Reading a leucine-centred site on MioC, one mutation at a time

In the middle of this site, on an exposed loop, sits a leucine with a valine on one side and a glycine on the other. It is a greasy side chain in a varied neighborhood: a glutamate and a tyrosine lie on the helix that follows, a second loop offers exposed backbone, and a third brings proline and valine. A binder here has to cover the leucine and also satisfy the polar groups around it.

The target is the FMN-binding protein MioC from Paraglaciecola sp., a relative of the flavodoxins. The starting binder was a 77-residue minibinder.

Target sequence: MAKFEIVVGSVLGATEYVADAVQEVLTENQHTSTIHLTPKLSELDENATWIICSSTHGAGDLPENIEPFSKELLAKQFLNTNFIVIGLGDSSYDTFCYGANKLEMLMTNTGAKQLIPAMHIDVLNHPVPENIAVEYLETYLKNSNLG

Starting binder: SEERRRAGRLSSVLRERLEYVRRKAREAGGEVAEKILSAPNTPRSAYMILRLAYFSGILSSEEYRSFIAALFREYAR

Structure prediction before any mutation:
């Protein structure tokens, strides 16, 4: 049993559906998790694994709901935190998954450990993006023996 | 920015596509159709409407992919 913090950046609600599916997989594998739709650093357990799920807004910007969280990460250290990144985007744009990439960079700069390469889900190729996130997370859990 | 203000309102093209979905929902009827018909014209509600229509069979897979691509192109890239 492990603890997870699911942090959501969303404009349309697509990433919220991803977060719900991720939480369901974690529960099925005997883990606990909390979904943060208005994430605040003070509410996250630094010793948990953070799953950062975000789409991109406009031309490479973060969704409005996660911008304050991203600013809190500046100049912070989280040396005992592990994290995973799941991004949603449209691969026809040069800014594909830039929101997730910005969060990945910010988390890395805190000293947190990224557990696996980020997943970038292309909504043009995967109209039900949560199915891809589930497969990705299930593979991680199986291979990591964190179950 | 103008991109942020657009996130609060659907474009005319997307509103036309949602009206098509609502028309099909009226023909189908039922609880899912009622939820589609009562939802506001916002980008977040649009995503929910399209998902409901797809999973209920109101939209074909091809129609759903086209409408989702258009919505993401304008609001979530």

The leucine is the target's Leu12. In the starting model, the binder's fourth and fifth helices covered it. Arg44, Leu71, Phe72, Tyr75 and Ala76 all touched Leu12, and Arg44 also paired with the target's Glu16. Tyr47 and Arg51 reached the target's Tyr17, with Arg51 forming a salt bridge to Glu130. Tyr64 and Arg65 lay against Pro127. Every structure and outcome below is a computed estimate, and only experiments could confirm it.

The first round combined Tyr47→His and Phe55→Ile, and predicted binding was greatly reduced. In the template, binder Tyr47 lay against the target's Gly13, Ala14 and Tyr17, while Phe55 touched Val128. The variant had no reliable modelled placement, so its new contacts can't be read. A likely factor is that both replacements offered less aromatic or greasy surface, but the pair can't be separated. The template stayed as it was.

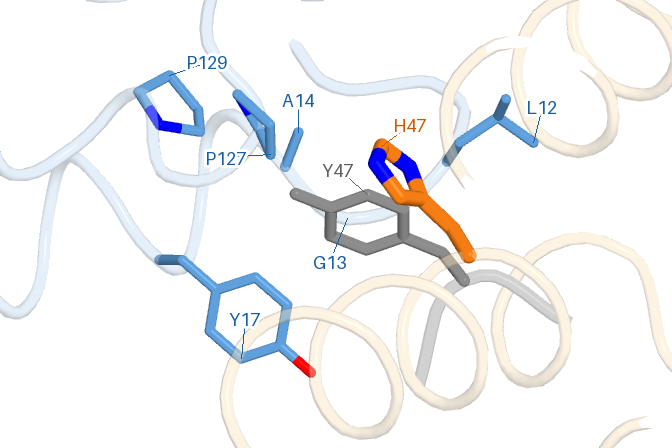
Tyr47→His in close-up, with the old side chain in gray, the new one in orange and target residues including Leu12, Gly13, Ala14 and Tyr17 in blue. Here and below, any dashes link polar atoms that lie close in one sampled model; some don't hold up in repeat predictions, and the text doesn't count them.

Next came Ala69→Gly with Ala76→Glu, and predicted binding was essentially unchanged. Ala69 had only grazed the target's Leu124, and glycine lost even that. Glu76 gained much more: hydrogen bonds to Ser55 and to the backbone of Val11 and Leu12. Meanwhile Tyr47 lost its contact with Gly13. The new polar contacts may have been offset by losses elsewhere, but the contacts don't settle it. Neither mutation was kept.

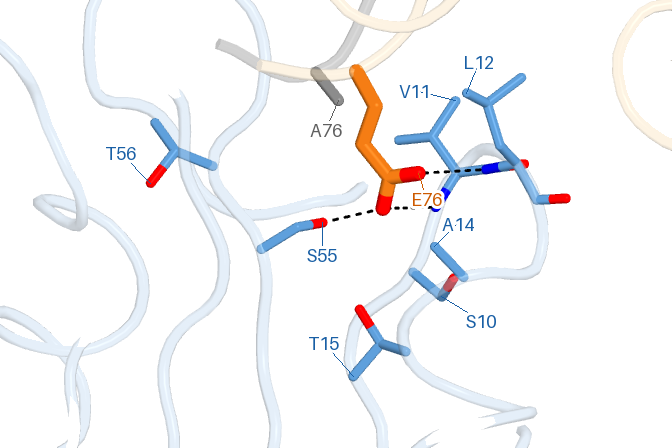
Ala76→Glu beside the target's Val11, Leu12 and Ser55.

The following round paired Tyr47→Gln with Ala76→Leu, and the result was inferior by the score. Gln47 still touched the target's Ala14 and Tyr17 and gained a hydrogen bond to the backbone of Leu12, but gave up Gly13. Leu76 left Leu12 for Ser55, Gly89 and Val123. One inference is that a hydrogen bond did not make up for the tyrosine's broad aromatic surface, though Leu76 may share the blame. The template was retained.

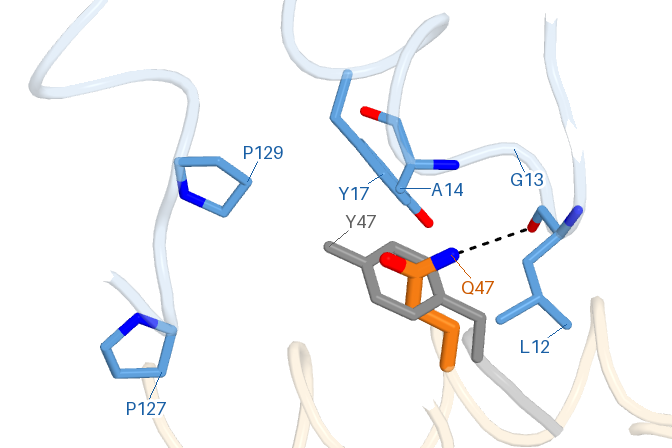
Tyr47→Gln near the target's Leu12, Gly13, Ala14 and Tyr17.

Arg44→Glu and Phe72→Lys were then tried together, and the pair is computed to be strongly unfavorable. Arg44 had formed a salt bridge with the target's Glu16, and Phe72 had covered Leu12, Ala14 and Val123. No dependable pose emerged for the variant. Charge offers a plausible reason: one mutation set a negative group toward Glu16, and the other put a positive one among greasy residues. The template did not change.

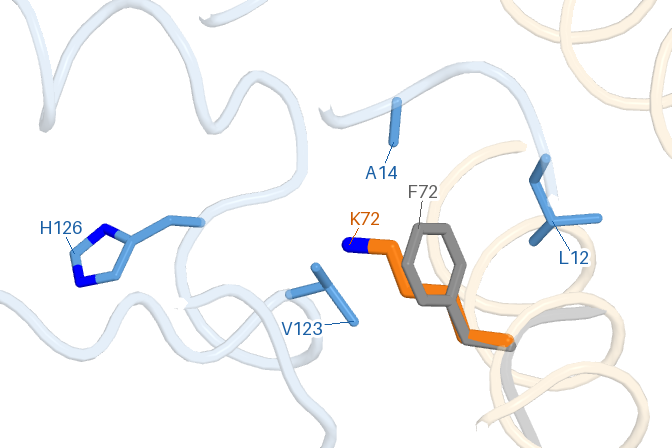
Phe72→Lys, laid onto the template's pose, near the target's Leu12, Ala14 and Val123.

In the next round Arg51→Asn and Arg77→His went in together, and the variant is predicted to bind far more weakly. Arg51 had bridged to the target's Glu130 and rested on Tyr17. Arg77 had touched Tyr93 and bonded to Asp90, backbone to backbone. The model gave no trustworthy new contacts. Asparagine carries no charge to pair with Glu130, which may explain part of the loss, but the histidine was not tested alone. Both mutations were dropped.

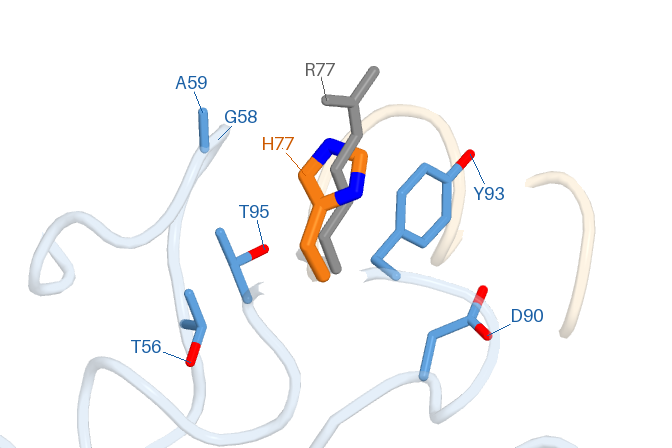
Arg77→His, laid onto the template's pose, near the target's Gly58, Asp90 and Tyr93.

Arg51→Glu joined Phe72→Leu in the round after that, and predicted binding was again greatly reduced. The template's Arg51 still bridged to Glu130, and its Phe72 still covered Leu12, Ala14 and Val123. The variant's own placement was too uncertain to interpret. Glutamate facing the target's Glu130 would be expected to repel it, so position 51 is a reasonable suspect, though not a proven one. The template carried on unaltered.

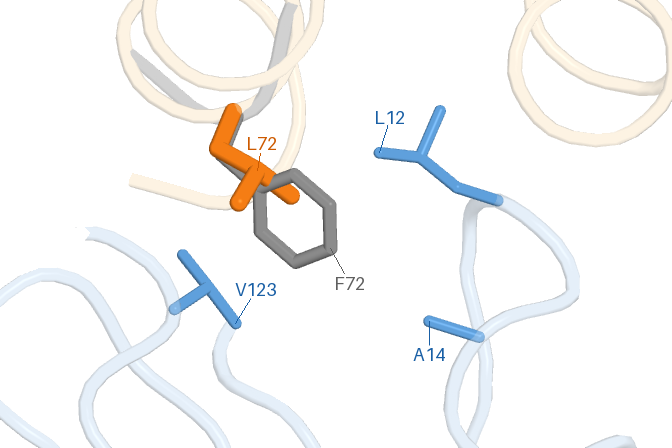
Phe72→Leu, laid onto the template's pose, near the target's Leu12, Ala14 and Val123.

Three mutations followed: Ala69→Ile, Phe72→Val and Ala76→Glu. Predicted binding was about the same. Ile69 settled on the target's Leu124, and Glu76 again bonded to Ser55 and to the backbone of Val11. Arg65 gained a hydrogen bond to the backbone of Leu124. On the other side of the ledger, Val72 kept Val123 but lost Leu12 and Ala14, and Arg77 lost its backbone bond to Asp90. Gains and losses may simply have balanced. The template stood.

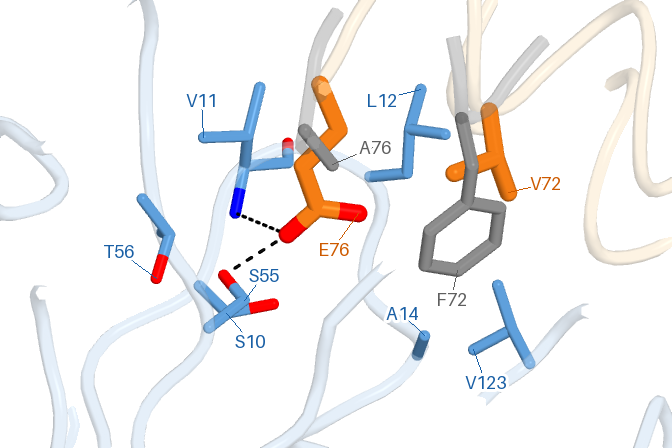
Ala76→Glu and Phe72→Val near the target's Val11, Leu12, Ser55 and Val123.

Ser61→Glu and Tyr64→Arg came next, and the pair was superior by the score. Tyr64 had touched Pro127 and bonded to its backbone. Arg64 kept the touch and bonded instead to the backbone of Val123 and Leu124. Arg65 also bonded to the backbone of Leu124, while Glu61 merely grazed Leu124 and Pro127. Arginine's long, polar side chain plausibly suits this exposed backbone, but the pair was not split. Both mutations entered the template.

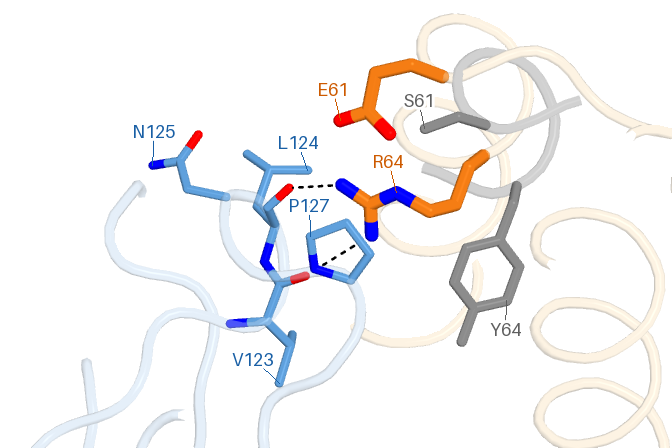
Tyr64→Arg and Ser61→Glu near the target's Val123, Leu124 and Pro127.

On that new template, Glu3→Ser was combined with Arg51→Trp, and the variant was far inferior by the score. Glu3 had sat near the target's Glu64, two like charges, so removing it might have seemed harmless. Arg51 held its salt bridge with Glu130. No firm pose was available for comparison. Tryptophan is large and aromatic but cannot replace arginine's charge, a plausible cause of the drop. Neither mutation was carried forward.

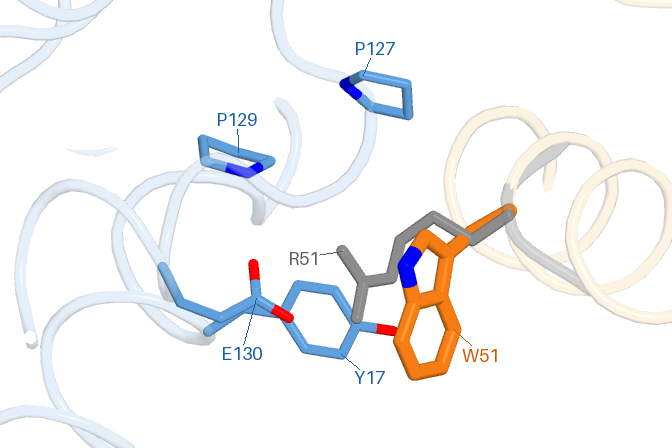
Arg51→Trp, laid onto the template's pose, near the target's Tyr17, Pro127 and Glu130.

Another triple followed: Arg51→Asn, Leu71→Phe and Arg77→Leu. It is predicted to diminish binding severely. The whole binder shifted in the model. Asn51 made no lasting contact, whereas Phe71 sat more firmly on Leu12 than Leu71 had. Leu77 traded Gly58, Tyr93 and Asp90 for Val123 and new backbone bonds, and both Arg44 and Phe72 came away from Leu12. Loss of the charge at 51 may have contributed, but with three mutations and a moved binder, no single cause stands out. The template was kept.

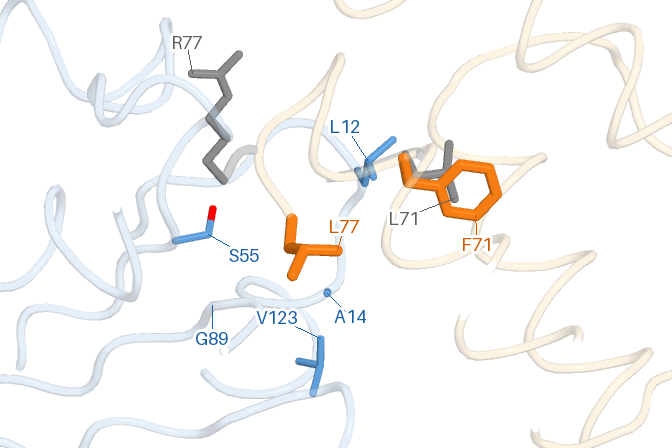
Arg77→Leu and Leu71→Phe, with the old binder laid onto the new pose, near the target's Leu12, Ser55 and Val123.

Phe55→Leu and Phe72→Trp were tested next, and predicted binding was improved. Phe72 had touched the target's Leu12, Gly89, Asp90 and Val123. Trp72 kept all four and added Ala14. Leu55 made only a glancing contact with Val128, less than phenylalanine had. The larger aromatic surface at 72 is therefore the likelier source of the gain, although the mutations were not tested apart. Both joined the template.

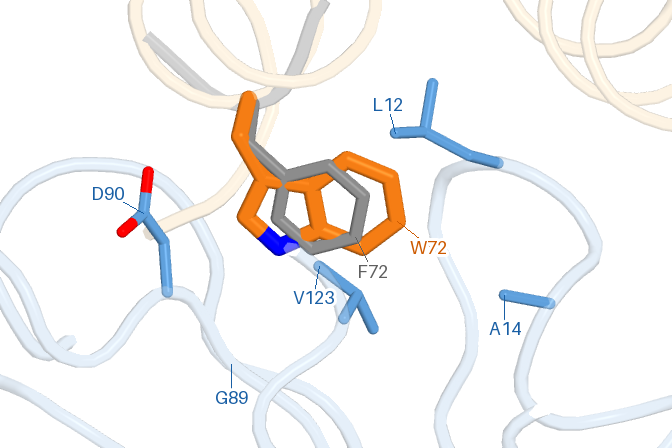
Phe72→Trp near the target's Leu12, Ala14, Gly89, Asp90 and Val123.

Glu3→Ser returned, this time with Arg51→Leu, and the combination is computed to be highly unfavorable. Glu3 now lay near the target's Asp61, again like beside like, and Arg51 still joined Glu130 and covered Tyr17. The variant's contacts could not be modelled with confidence. Leucine could offer greasy contact but no charge for Glu130, which fits the result without proving it. The template remained in place.

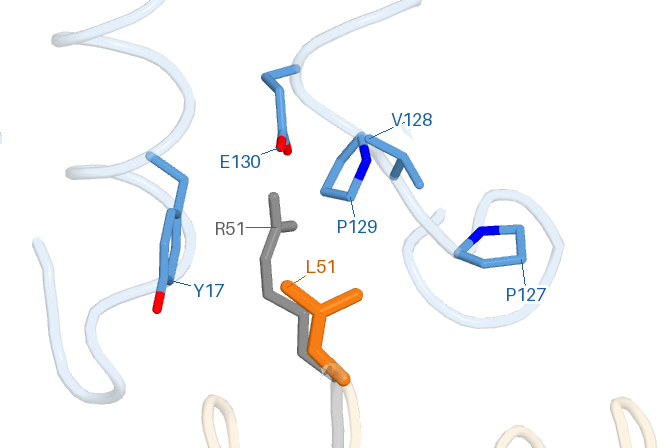
Arg51→Leu, laid onto the template's pose, near the target's Tyr17 and Glu130.

Arg44→Asn and Arg73→Met made up the next round, and the pair is predicted to bind much more weakly. Asn44 rested on Leu12 but lost the salt bridge to the target's Glu16. Position 73 only skimmed Tyr93 both before and after, and Ala76 picked up Val11. The missing charge pair at 44 is the clearest change in the contacts, so it is the leading suspect. Neither mutation was adopted.

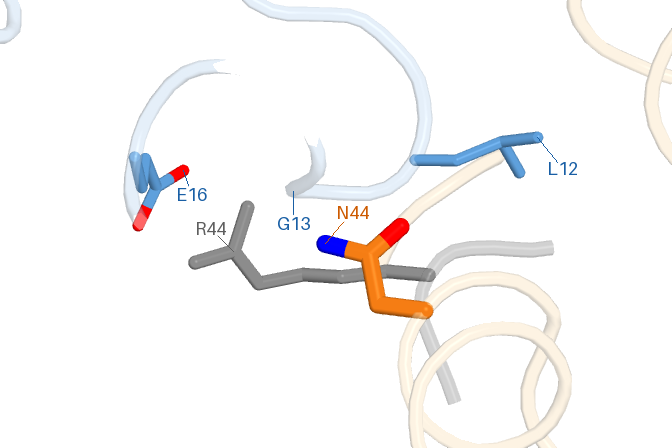
Arg44→Asn near the target's Leu12, Gly13 and Glu16.

Glu3→Lys was then joined by Tyr75→Asp, and the outcome was inferior by the score. Lys3 removed the like charge near Asp61 but made no lasting contact. Tyr75 had covered Leu12. Asp75 left it, touching His57 and bonding to the backbone of Gly58, and it brought a new negative charge close to Asp61. Trading aromatic cover for that charge probably hurt. Arg77 also lost Gly58 and Tyr93. The template was unchanged.

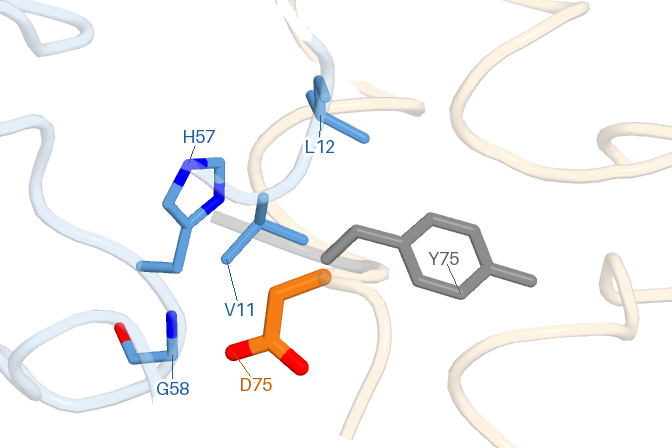
Tyr75→Asp near the target's Leu12, His57 and Gly58.

Leu14→Met, Arg44→Lys and Tyr75→Trp formed the following round, and together they are predicted to boost binding. Lys44 kept the salt bridge with the target's Glu16 and added contacts with Leu12 and Gly13. Trp75 stayed on Leu12, while its backbone bond moved from His57 to Gly58. Position 14 touched nothing on the target in either version. Preserved charge at 44 and aromatic cover at 75 fit the gain, but their shares are unknown. All three entered the template.

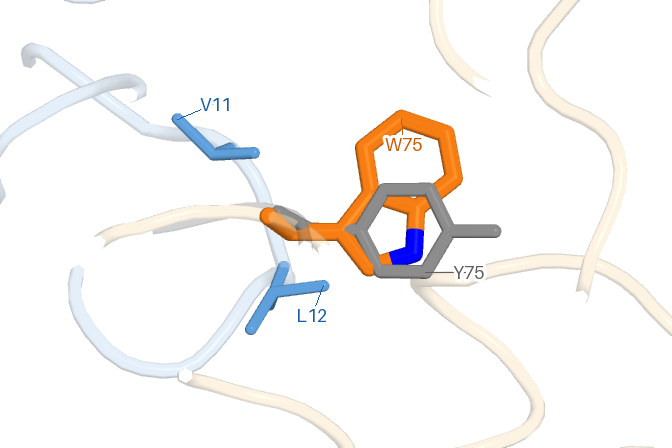
Tyr75→Trp near the target's Val11 and Leu12.

The last round set Tyr47→Asn alongside Arg73→Trp, and predicted binding was greatly reduced. Asn47 bonded to the backbone of Leu12 and still touched that residue, but lost the target's Ala14 and Tyr17. Trp73 gained a proper contact with Tyr93. The binder shifted, and Ile68 and Ala69 came off Leu124. The smaller side chain at 47 may have left too little surface, though Trp73 could have helped cause the shift. Neither mutation was kept.

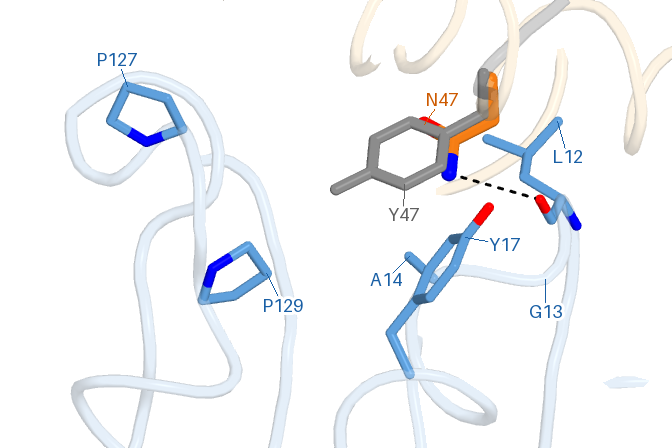
Tyr47→Asn near the target's Leu12, Ala14 and Tyr17.

The best design overall was therefore the template from the round that introduced Trp75. It is predicted to bind far more tightly than the starting binder, and its modelled interface is a confident one.

Final binder: SEERRRAGRLSSVMRERLEYVRRKAREAGGEVAEKILSAPNTPKSAYMILRLAYLSGILSEEERRSFIAALWREWAR

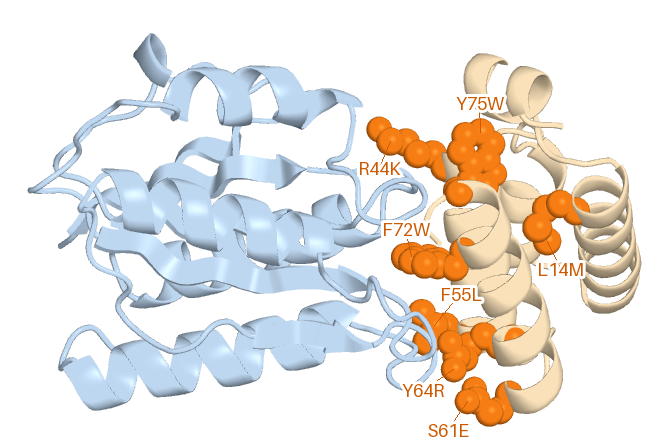
The whole final complex, with the target in pale blue, the binder in pale orange and the side chains that differ from the start as orange spheres.

What does this target want from a binder? Above all, the predictions favor broad aromatic cover over Leu12 and its neighbors. Tryptophan at 72 and 75 appeared in improved designs. Lysine or leucine at 72, and aspartate at 75, appeared only in weaker ones, while valine at 72 came out even in a triple. Tyrosine is favored at 47: histidine, glutamine and asparagine all came with losses, even where a new hydrogen bond formed.

Next comes positive charge facing the target's acids. At 44, arginine or lysine can pair with Glu16, while glutamate and asparagine came with large losses. At 51, arginine pairs with Glu130, and asparagine, glutamate, tryptophan and leucine all sat in much weaker variants. Each had a partner mutation, so the case is strong but not isolated. Arginine at 64 and 65 suits the exposed backbone around Leu124.

Some positions remain open. Glutamate at 76 was neutral twice despite its added bonds, so more contacts need not mean better predicted binding. Arginine at 77 is the safer choice, but its replacements were tested only alongside changes at 51. What the predictions advise against is uncharged or acidic side chains at 44 and 51, small or polar ones at 47, and an acid at 75.